# Reading a minibinder interface on a DUF4136 protein

The binder covers a surface of a Flavobacteriales DUF4136 domain-containing protein where a helix lies beside a sheet. Hydrophobic side chains line the space between them, while polar and charged groups occupy the neighbouring strands and loops. The binder is an 89-residue miniprotein. Every complex described here is modelled, and every binding outcome is a prediction from those models rather than a measurement.

Target sequence: MLKKILLLAFFGSLTFINAQEKDLLNVPNPIDFNGTEFYLIRAEQRSKTLFQQQYLPKDEELEKFNQIFEYTFLNKEIDIENAVRQKVEMVQEKQKEDKYAKVNVSESPDGSEYIVDYYISESPANGDSFVEYDIFRFKKFDNGTQKSFLMVNYGKRIYGDPKSAVKILAKQRDPLMTAMIEYKIPEIKVQTATTGSK

Starting binder: MRPRFHDELLDLFVIIDELGDPELARRLLESPNAAGLIAAMRRLRERRRRDPDAPLPPLEVVFRRRPRGWEVVGIYTAEEAEAVRRRLR

Modelled complex:
Amino acid sequence: MLKKILLLAFFGSLTFINAQEKDLLNVPNPIDFNGTEFYLIRAEQRSKTLFQQQYLPKDEELEKFNQIFEYTFLNKEIDIENAVRQKVEMVQEKQKEDKYAKVNVSESPDGSEYIVDYYISESPANGDSFVEYDIFRFKKFDNGTQKSFLMVNYGKRIYGDPKSAVKILAKQRDPLMTAMIEYKIPEIKVQTATTGSK
Amino acid sequence: MRPRFHDELLDLFVIIDELGDPELARRLLESPNAAGLIAAMRRLRERRRRDPDAPLPPLEVVFRRRPRGWEVVGIYTAEEAEAVRRRLR
């Protein structure tokens, strides 16, 4: 009797705490970025050709995190320069009401990749205010039969006073940018054409 | 839970993929109207929050002529788009 109850409680706890999402893109888990390990928390096919995978450090949650790492893969050709411009314009639109929002664009020497990095702030009604620094790396792929598009992004939040938060993040920008530029993107392979895990 | 700011571009890619029209996708990516895209994404998220099991209705893109080219006014259901187009005349 007691063993059966413990097994049921143990399985429930395991699925609640240690449930692992199934990778859809052939991306390593965990990801090592800038000395931090990021574990796959969510993998989802968002539409017919669009996949997203989200990674967090151990003991962090999607509802409130300090650092996040994400893959967004679109198995469809798009104009990468226009995708980059859309990201930039979204930050510029945010600047109209967010005095901490700032954006930069960098292009690789061969023109094959772009980085958009930016700050934003949020003051949610039910939560702590924060400033977030994000680095988005945009990359084209061509596997010979399909042209596709990848964004890889890192985000870091500091909660509390925005002025203090942005000062801390600004000091961390150059090492984080170096880490993203040097990050080795694996060969992307879509693992399934069916439903993603929940 | 409110969507993160960076989700706006992801939502644009979802819209592009769901429209399934390469020419409309190109126009959306070339459009300078981030405000129309943000408004459309906000409405879509709100609709899903109220009824997450409801099927997504067919969506239409409403454009407006501007001196620099086409501007996205928004992304609407057919009924909403008809009303919006009538007001823009």

Swaps always name binder residues. Each candidate is built from and compared with the current lead, the best design so far, beginning with the starting binder.

## L10->E/R66->G

L10, in the binder's first helix, rests against target L50, while loop residue R66 has no lasting target contact. Should L10->E/R66->G be considered a gain-of-binding candidate?

Result: Yes, it gains greatly in predicted binding and becomes the current lead. E10 only grazes target R46, L50, Q52, T72, F136 and M151, but binder F13, V14 and D17 gain contacts with target L74, R46 and K48, respectively. An acid may suit the neighbourhood of positively charged R46, although neither swap is tested alone.

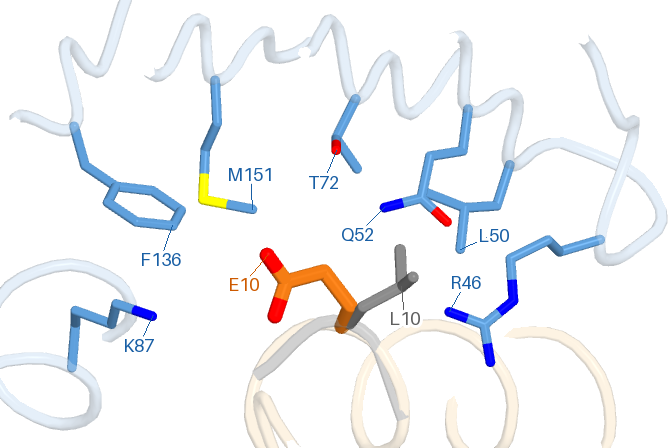
L10->E is shown with the old side chain gray, the new one orange and target residues, including R46, L50 and Q52, blue. Dashes in these pictures mark polar contacts in a single prediction; a bond that most other predictions lack is treated as absent in the text.

## I16->Q/L29->H

I16 in the first helix skims target K76. L29 in the second leans on target I78, and its backbone hydrogen-bonds to target R85 and Q86. Does this candidate bind less or more avidly than the current lead?

Result: Far less avidly, by prediction. Q16 remains marginal. H29 keeps the backbone bonds, adds hydrogen bonds to target D79 and Q86 and meets N82 and A83, but leaves I78. The polar contacts may be poor compensation for that hydrophobic one.

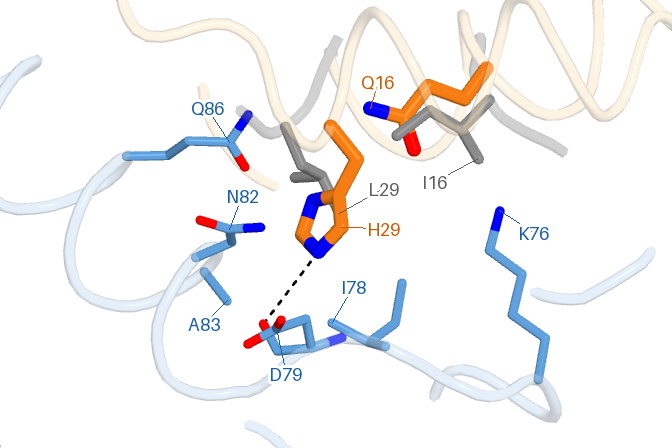
I16->Q/L29->H is shown with target K76, I78, D79 and Q86.

## M1->P/L9->F

M1, at the binder's tip, brushes target R42, and L9 in the first helix sits against target K87 and F138. Does M1->P/L9->F give the target a stronger partner?

Result: No, the predicted partner is about equivalent, and the lead stays. P1 makes no stable contact. The larger F9 also reaches target A83, Q86, M90 and M151, but losses elsewhere, including binder F13's contact with target L74, may offset this.

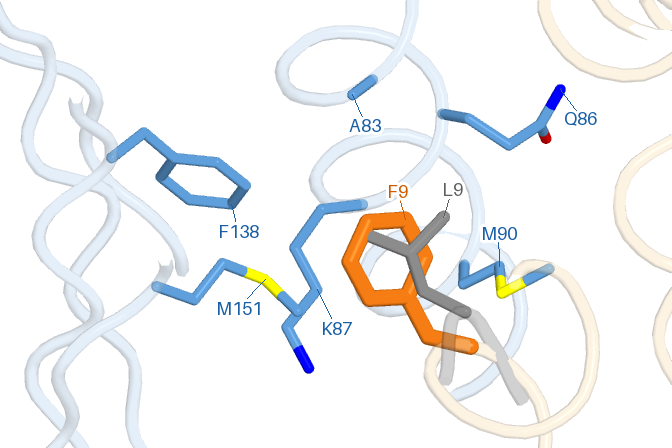
L9->F is shown among target Q86, K87, M90 and F138.

## L9->A/F13->W

L9 contacts target K87 and F138. A helical turn away, F13 nestles among target L50, L74, I78, A83, F149 and M151. Would you expect these swaps to destabilise the complex?

Result: Yes, it is predicted to be greatly destabilised. No reliable binding arrangement emerges, so the new contacts are unknown. Shrinking one hydrophobic side chain while enlarging its neighbour plausibly spoils the fit.

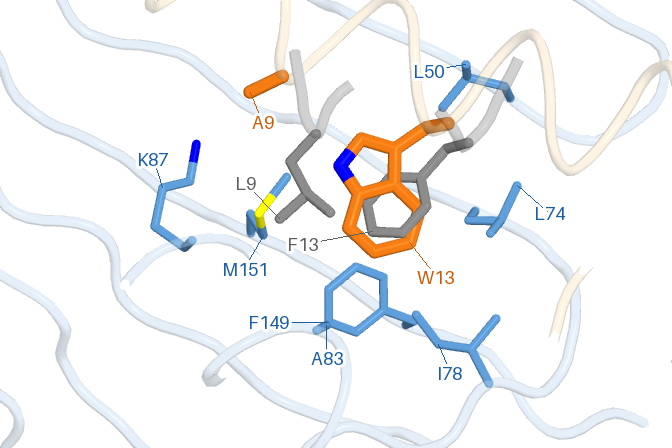
L9->A/F13->W is shown with target L50, L74, K87 and F149.

## L29->P/L37->K

L29 touches target I78 and bonds through its backbone to target R85 and Q86. L37, in the third helix, grazes target Q86 and M90. Does L29->P/L37->K weaken binding?

Result: Yes, predicted binding falls sharply. P29 retains the backbone bonds but loses I78, and proline may also strain the helix. K37 bonds to target Q86 and forms a salt bridge with E89, yet lies near the like charge of R85, which could cancel the benefit.

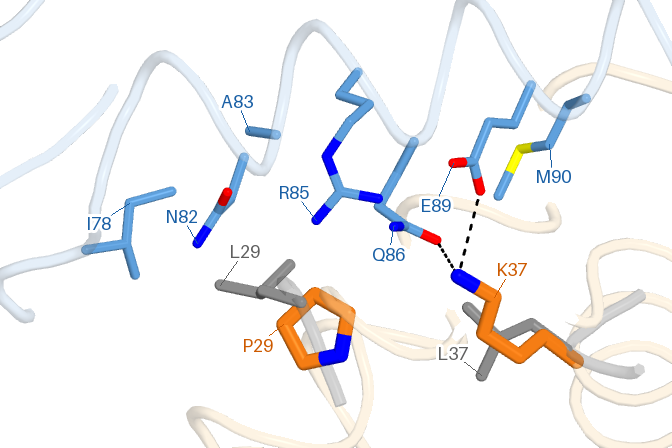
L29->P/L37->K is shown with target I78, R85, Q86 and E89.

## L9->M/F13->W

L9 lies against target K87 and F138, and F13 occupies the hydrophobic patch around target F149. Should L9->M/F13->W count as a gain of binding?

Result: No, a large loss is predicted. M9 meets target Q86 and M90 instead, while W13 keeps the same neighbours as phenylalanine. Both candidates containing W13 fare badly, suggesting that tryptophan is too bulky, though both also replace L9.

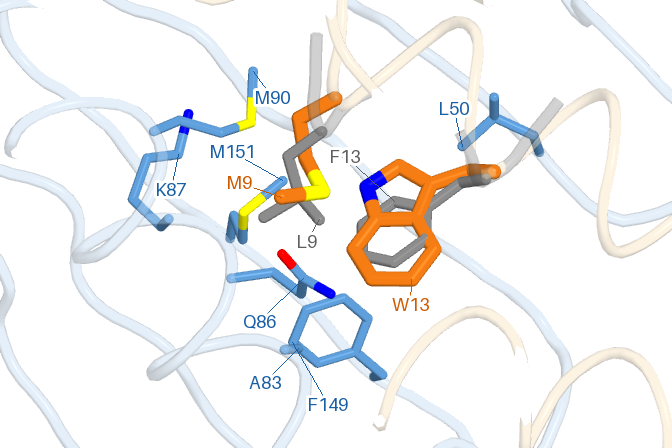
L9->M/F13->W is shown with target Q86, M90, F149 and M151.

## D17->I/E30->A

D17, in the first helix, hydrogen-bonds to target S47, K48 and T49 and forms a salt bridge with target K76. In the second helix, E30's backbone bonds to target R85. Does this candidate bind less or more avidly?

Result: Much less avidly, the model predicts, and the binder cannot be placed with confidence. Isoleucine's side chain offers neither hydrogen bonds nor charge, whereas alanine could keep a backbone bond, so losing D17 is the likelier cause.

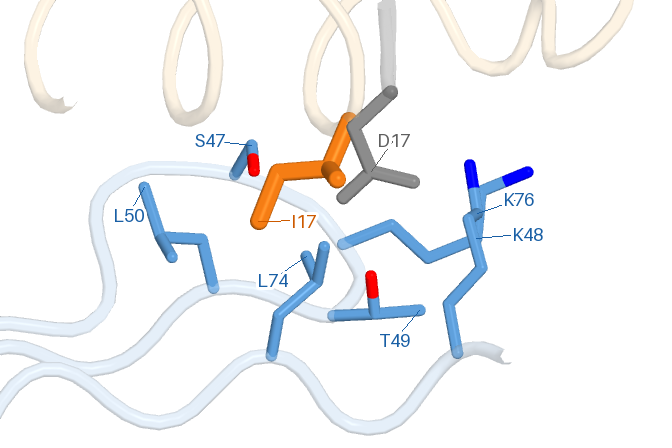
D17->I is laid onto the earlier design's pose beside target S47, K48, T49 and K76.

## E10->N/I38->L

E10 lightly touches the target sheet around R46 and Q52, and I38 in the third helix rests on target M90 and E93. Does E10->N/I38->L give the target a stronger partner?

Result: No, a weaker one is predicted. L38 keeps the same partners and N10 nearly so, leaving the drop unexplained by contacts. The lost negative charge or the altered branching at position 38 may matter.

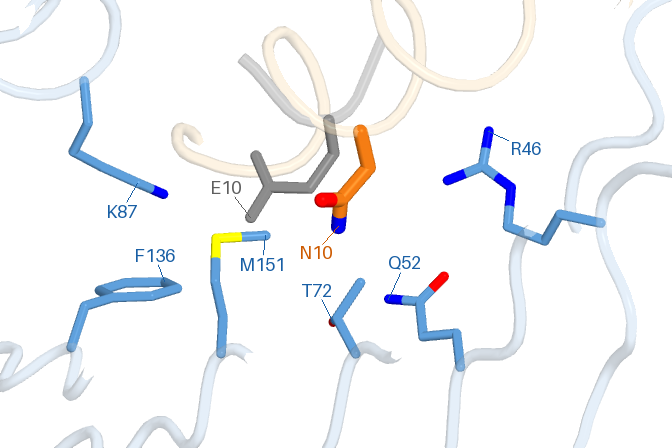
E10->N is shown with target R46, Q52, T72 and K87.

## L29->E/I38->V

L29's side chain meets target I78, while I38 lies against target M90 and E93. Would you expect L29->E/I38->V to destabilise the complex?

Result: Yes, severe destabilisation is predicted. E29 keeps only its backbone bonds to target R85 and Q86, and the shorter V38 has no persistent contact. Every replacement of L29 loses target I78 and fares badly, which suggests that this packing matters, although each comes with another swap.

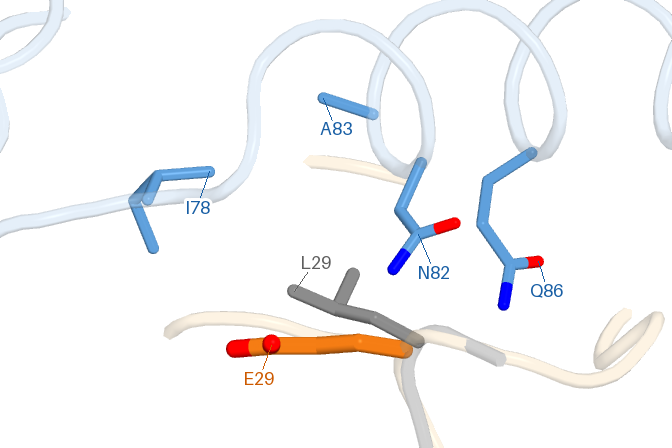
L29->E is shown with target I78, N82, A83 and Q86.

## F5->R/F13->L

In the current lead, F5 in the opening loop has no settled target contact. F13 spans the hydrophobic patch that includes target L50, I78 and F149. Does F5->R/F13->L weaken binding?

Result: No, it strengthens predicted binding, and this candidate becomes the current lead. R5 lies against target F65 and I68 and forms salt bridges with E70, E132 and D134, despite nearby R157. Binder R4 vacates that site and pairs with target E44, while L13 retains only target F149. Engaging both acidic sites may help, but the smaller residue at 13 could also contribute.

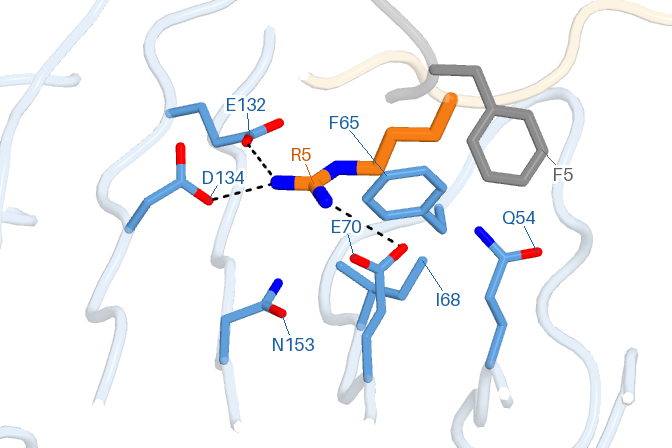
F5->R is shown with target F65, I68, E70, E132 and D134.

## E8->F/L59->F

E8, in the first helix, touches target M90 and forms a salt bridge with target K94. L59, in a binder strand, has no regular target contact. Is E8->F/L59->F a gain-of-binding candidate?

Result: No, it loses heavily in predicted binding. F8 still meets M90 but cannot pair with K94, and F59 remains off the interface. The missing salt bridge is a plausible cause, though F59 could disturb the binder's fold.

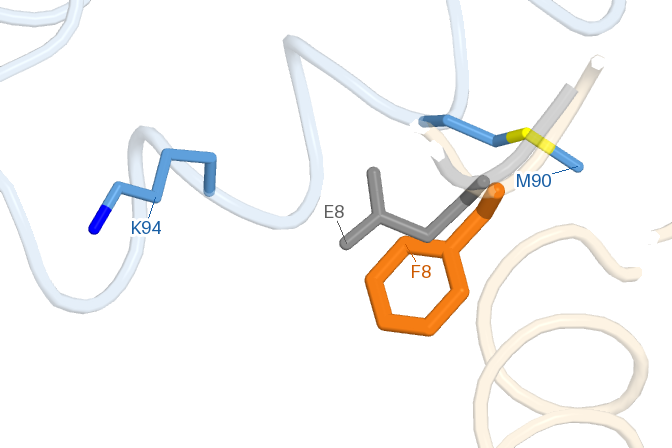
E8->F is shown with target M90 and K94.

## E18->T/A34->L

E18 in the first helix rests on target S47, and A34 in the third sits against target E89 and M90. Does this candidate bind less or more avidly than the current lead?

Result: Far less avidly, as modelled. T18 only skims S47. L34 keeps its neighbours, but binder E8, A35 and L37 lose contacts with target K94, E93 and Q86, respectively. Leucine's bulk may wedge the binder away from the target helix.

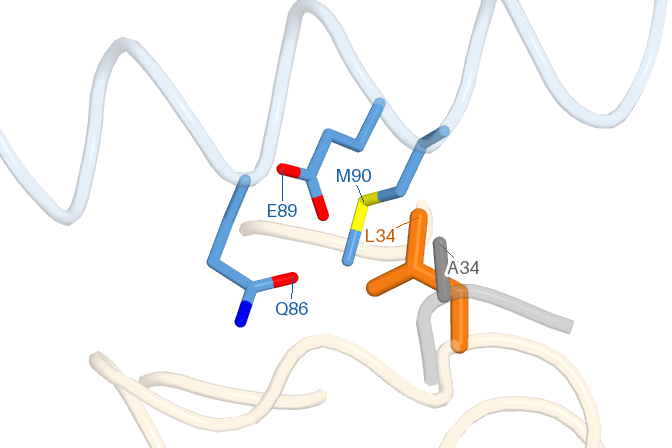
A34->L is shown with target Q86, E89 and M90.

## R5->T/E18->D

R5 pairs with the target's acidic cluster of E70, E132 and D134, and binder E18 contacts target S47. Does R5->T/E18->D give the target a stronger partner?

Result: No, a roughly equivalent one is predicted, so the lead is unchanged. T5 hydrogen-bonds to target R157, D18 grazes target S47, and binder R4 loses target E44. The salt bridges thus appear replaceable, perhaps because threonine trades repulsion from R157 for a hydrogen bond.

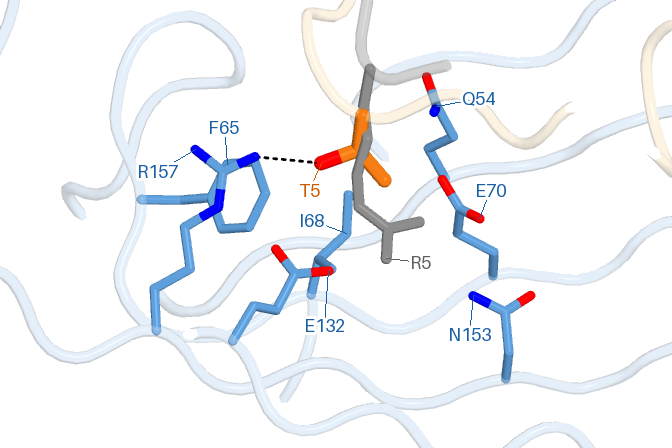
R5->T is shown with target F65, E70, E132 and R157.

## D17->E/E30->R

D17 bonds to target S47, T49 and K76 and to the target backbone from K48 to L50. E30 brushes target N82 and R85. Would you expect D17->E/E30->R to destabilise the complex?

Result: Yes, predicted stability drops steeply. E17 retains the bonds to S47, T49 and K76 but loses those to the backbone, while R30's own backbone bonds to target R85. Together with the isoleucine candidate, this suggests that aspartate's short reach matters as well as its charge, although both candidates also replace E30.

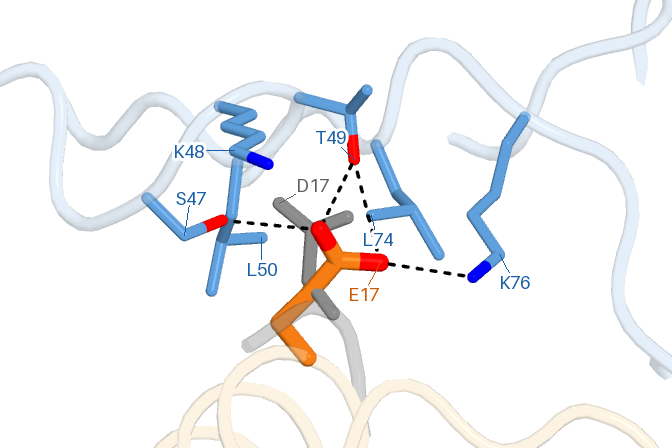
D17->E is shown with target S47, K48, T49, L50 and K76.

## L9->F/D11->I

L9 now contacts target K87, F138 and M151. D11, in the same helix, forms a salt bridge with target R46. Does L9->F/D11->I weaken binding?

Result: No, predicted binding looks essentially unaffected, and the lead stays. I11 loses hold of the target, while F9 gives up target F138 and adds A83, Q86 and M90. Broader packing may balance the lost bridge, or neither change may matter much.

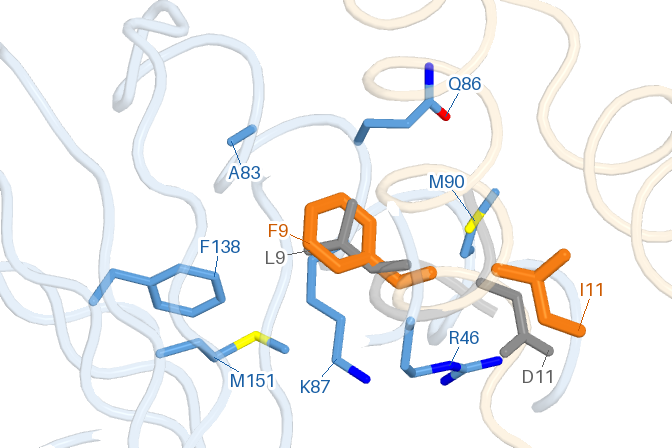
L9->F/D11->I is shown with target R46, K87, M90 and F138.

## E18->S/S31->L

E18 touches target S47. S31, in the loop between the second and third helices, bonds through its backbone to target Q86. Should E18->S/S31->L be considered a gain of binding?

Result: No, the computed loss is large. S18 scarcely reaches S47. L31 keeps the backbone bond, but binder A34 loses target E89 and M90, and binder E8 loses target K94. Since the E18->D candidate tolerates a looser S47 contact, bulk at 31 seems the likelier problem.

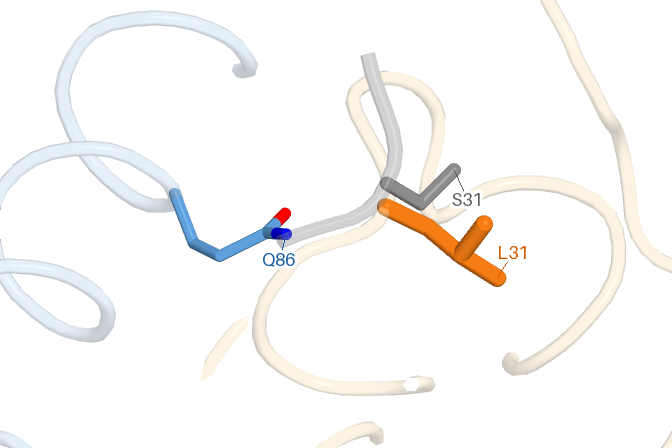
S31->L is shown with target Q86.

## R2->E/E8->R

R2, in the opening loop, grazes target R42 and L62. E8 rests on target M90 and pairs with target K94. Does this candidate bind less or more avidly?

Result: Much less avidly, by prediction. E2 has no lasting contact, R8 only brushes M90, and binder R4 loses target E44 and Q52. As with phenylalanine at 8, the K94 salt bridge disappears, which may account for part of the loss.

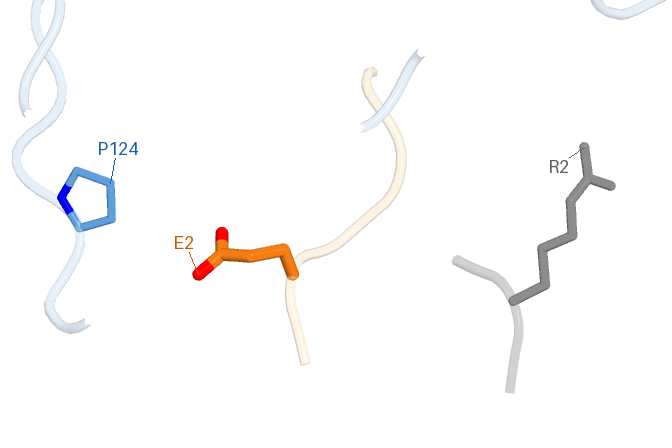
R2->E is shown with target P124, the old binder laid onto the new pose.

## L10->E/R66->G/F5->R/F13->L

The best design overall carries these swaps and is predicted to bind far better than the starting binder, with a confidently modelled interface.

Final binder: MRPRRHDELEDLLVIIDELGDPELARRLLESPNAAGLIAAMRRLRERRRRDPDAPLPPLEVVFRRGPRGWEVVGIYTAEEAEAVRRRLR

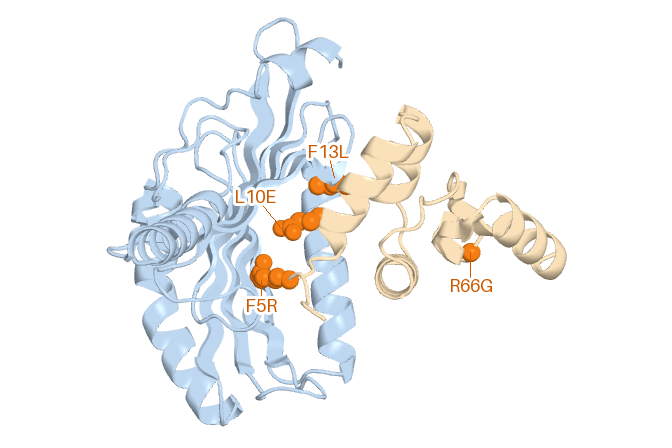
The whole final complex is shown with the target pale blue, the binder pale orange and the side chains that differ from the start as orange spheres.

## What this target wants from a binder

Because the swaps come in pairs, preferences at single positions are inferences. Along the binder's first helix, the predictions favor hydrophobic residues flanked by acids. Leucine or phenylalanine suits position 9, against target K87, and also position 13, against target F149. Glutamate at 8 pairs with target K94, glutamate at 10 hydrogen-bonds to target Q52 in the final model, and aspartate at 17 grips target S47 to L50 and K76.

In the opening loop, the predictions favor arginines at 4 and 5, facing target E44 and the acidic cluster around E70, though threonine at 5 is tolerated. Along the target helix, they favor leucine at binder position 29, reaching target I78, small residues at 31 and 34, and isoleucine at 38 against target M90 and E93.

The predictions argue against tryptophan at 13 combined with alanine or methionine at 9, polar residues or proline at 29, added bulk at 31 or 34, and removing the acids at 8, 10 or 17. Even lengthening aspartate to glutamate at 17 accompanies a large predicted loss.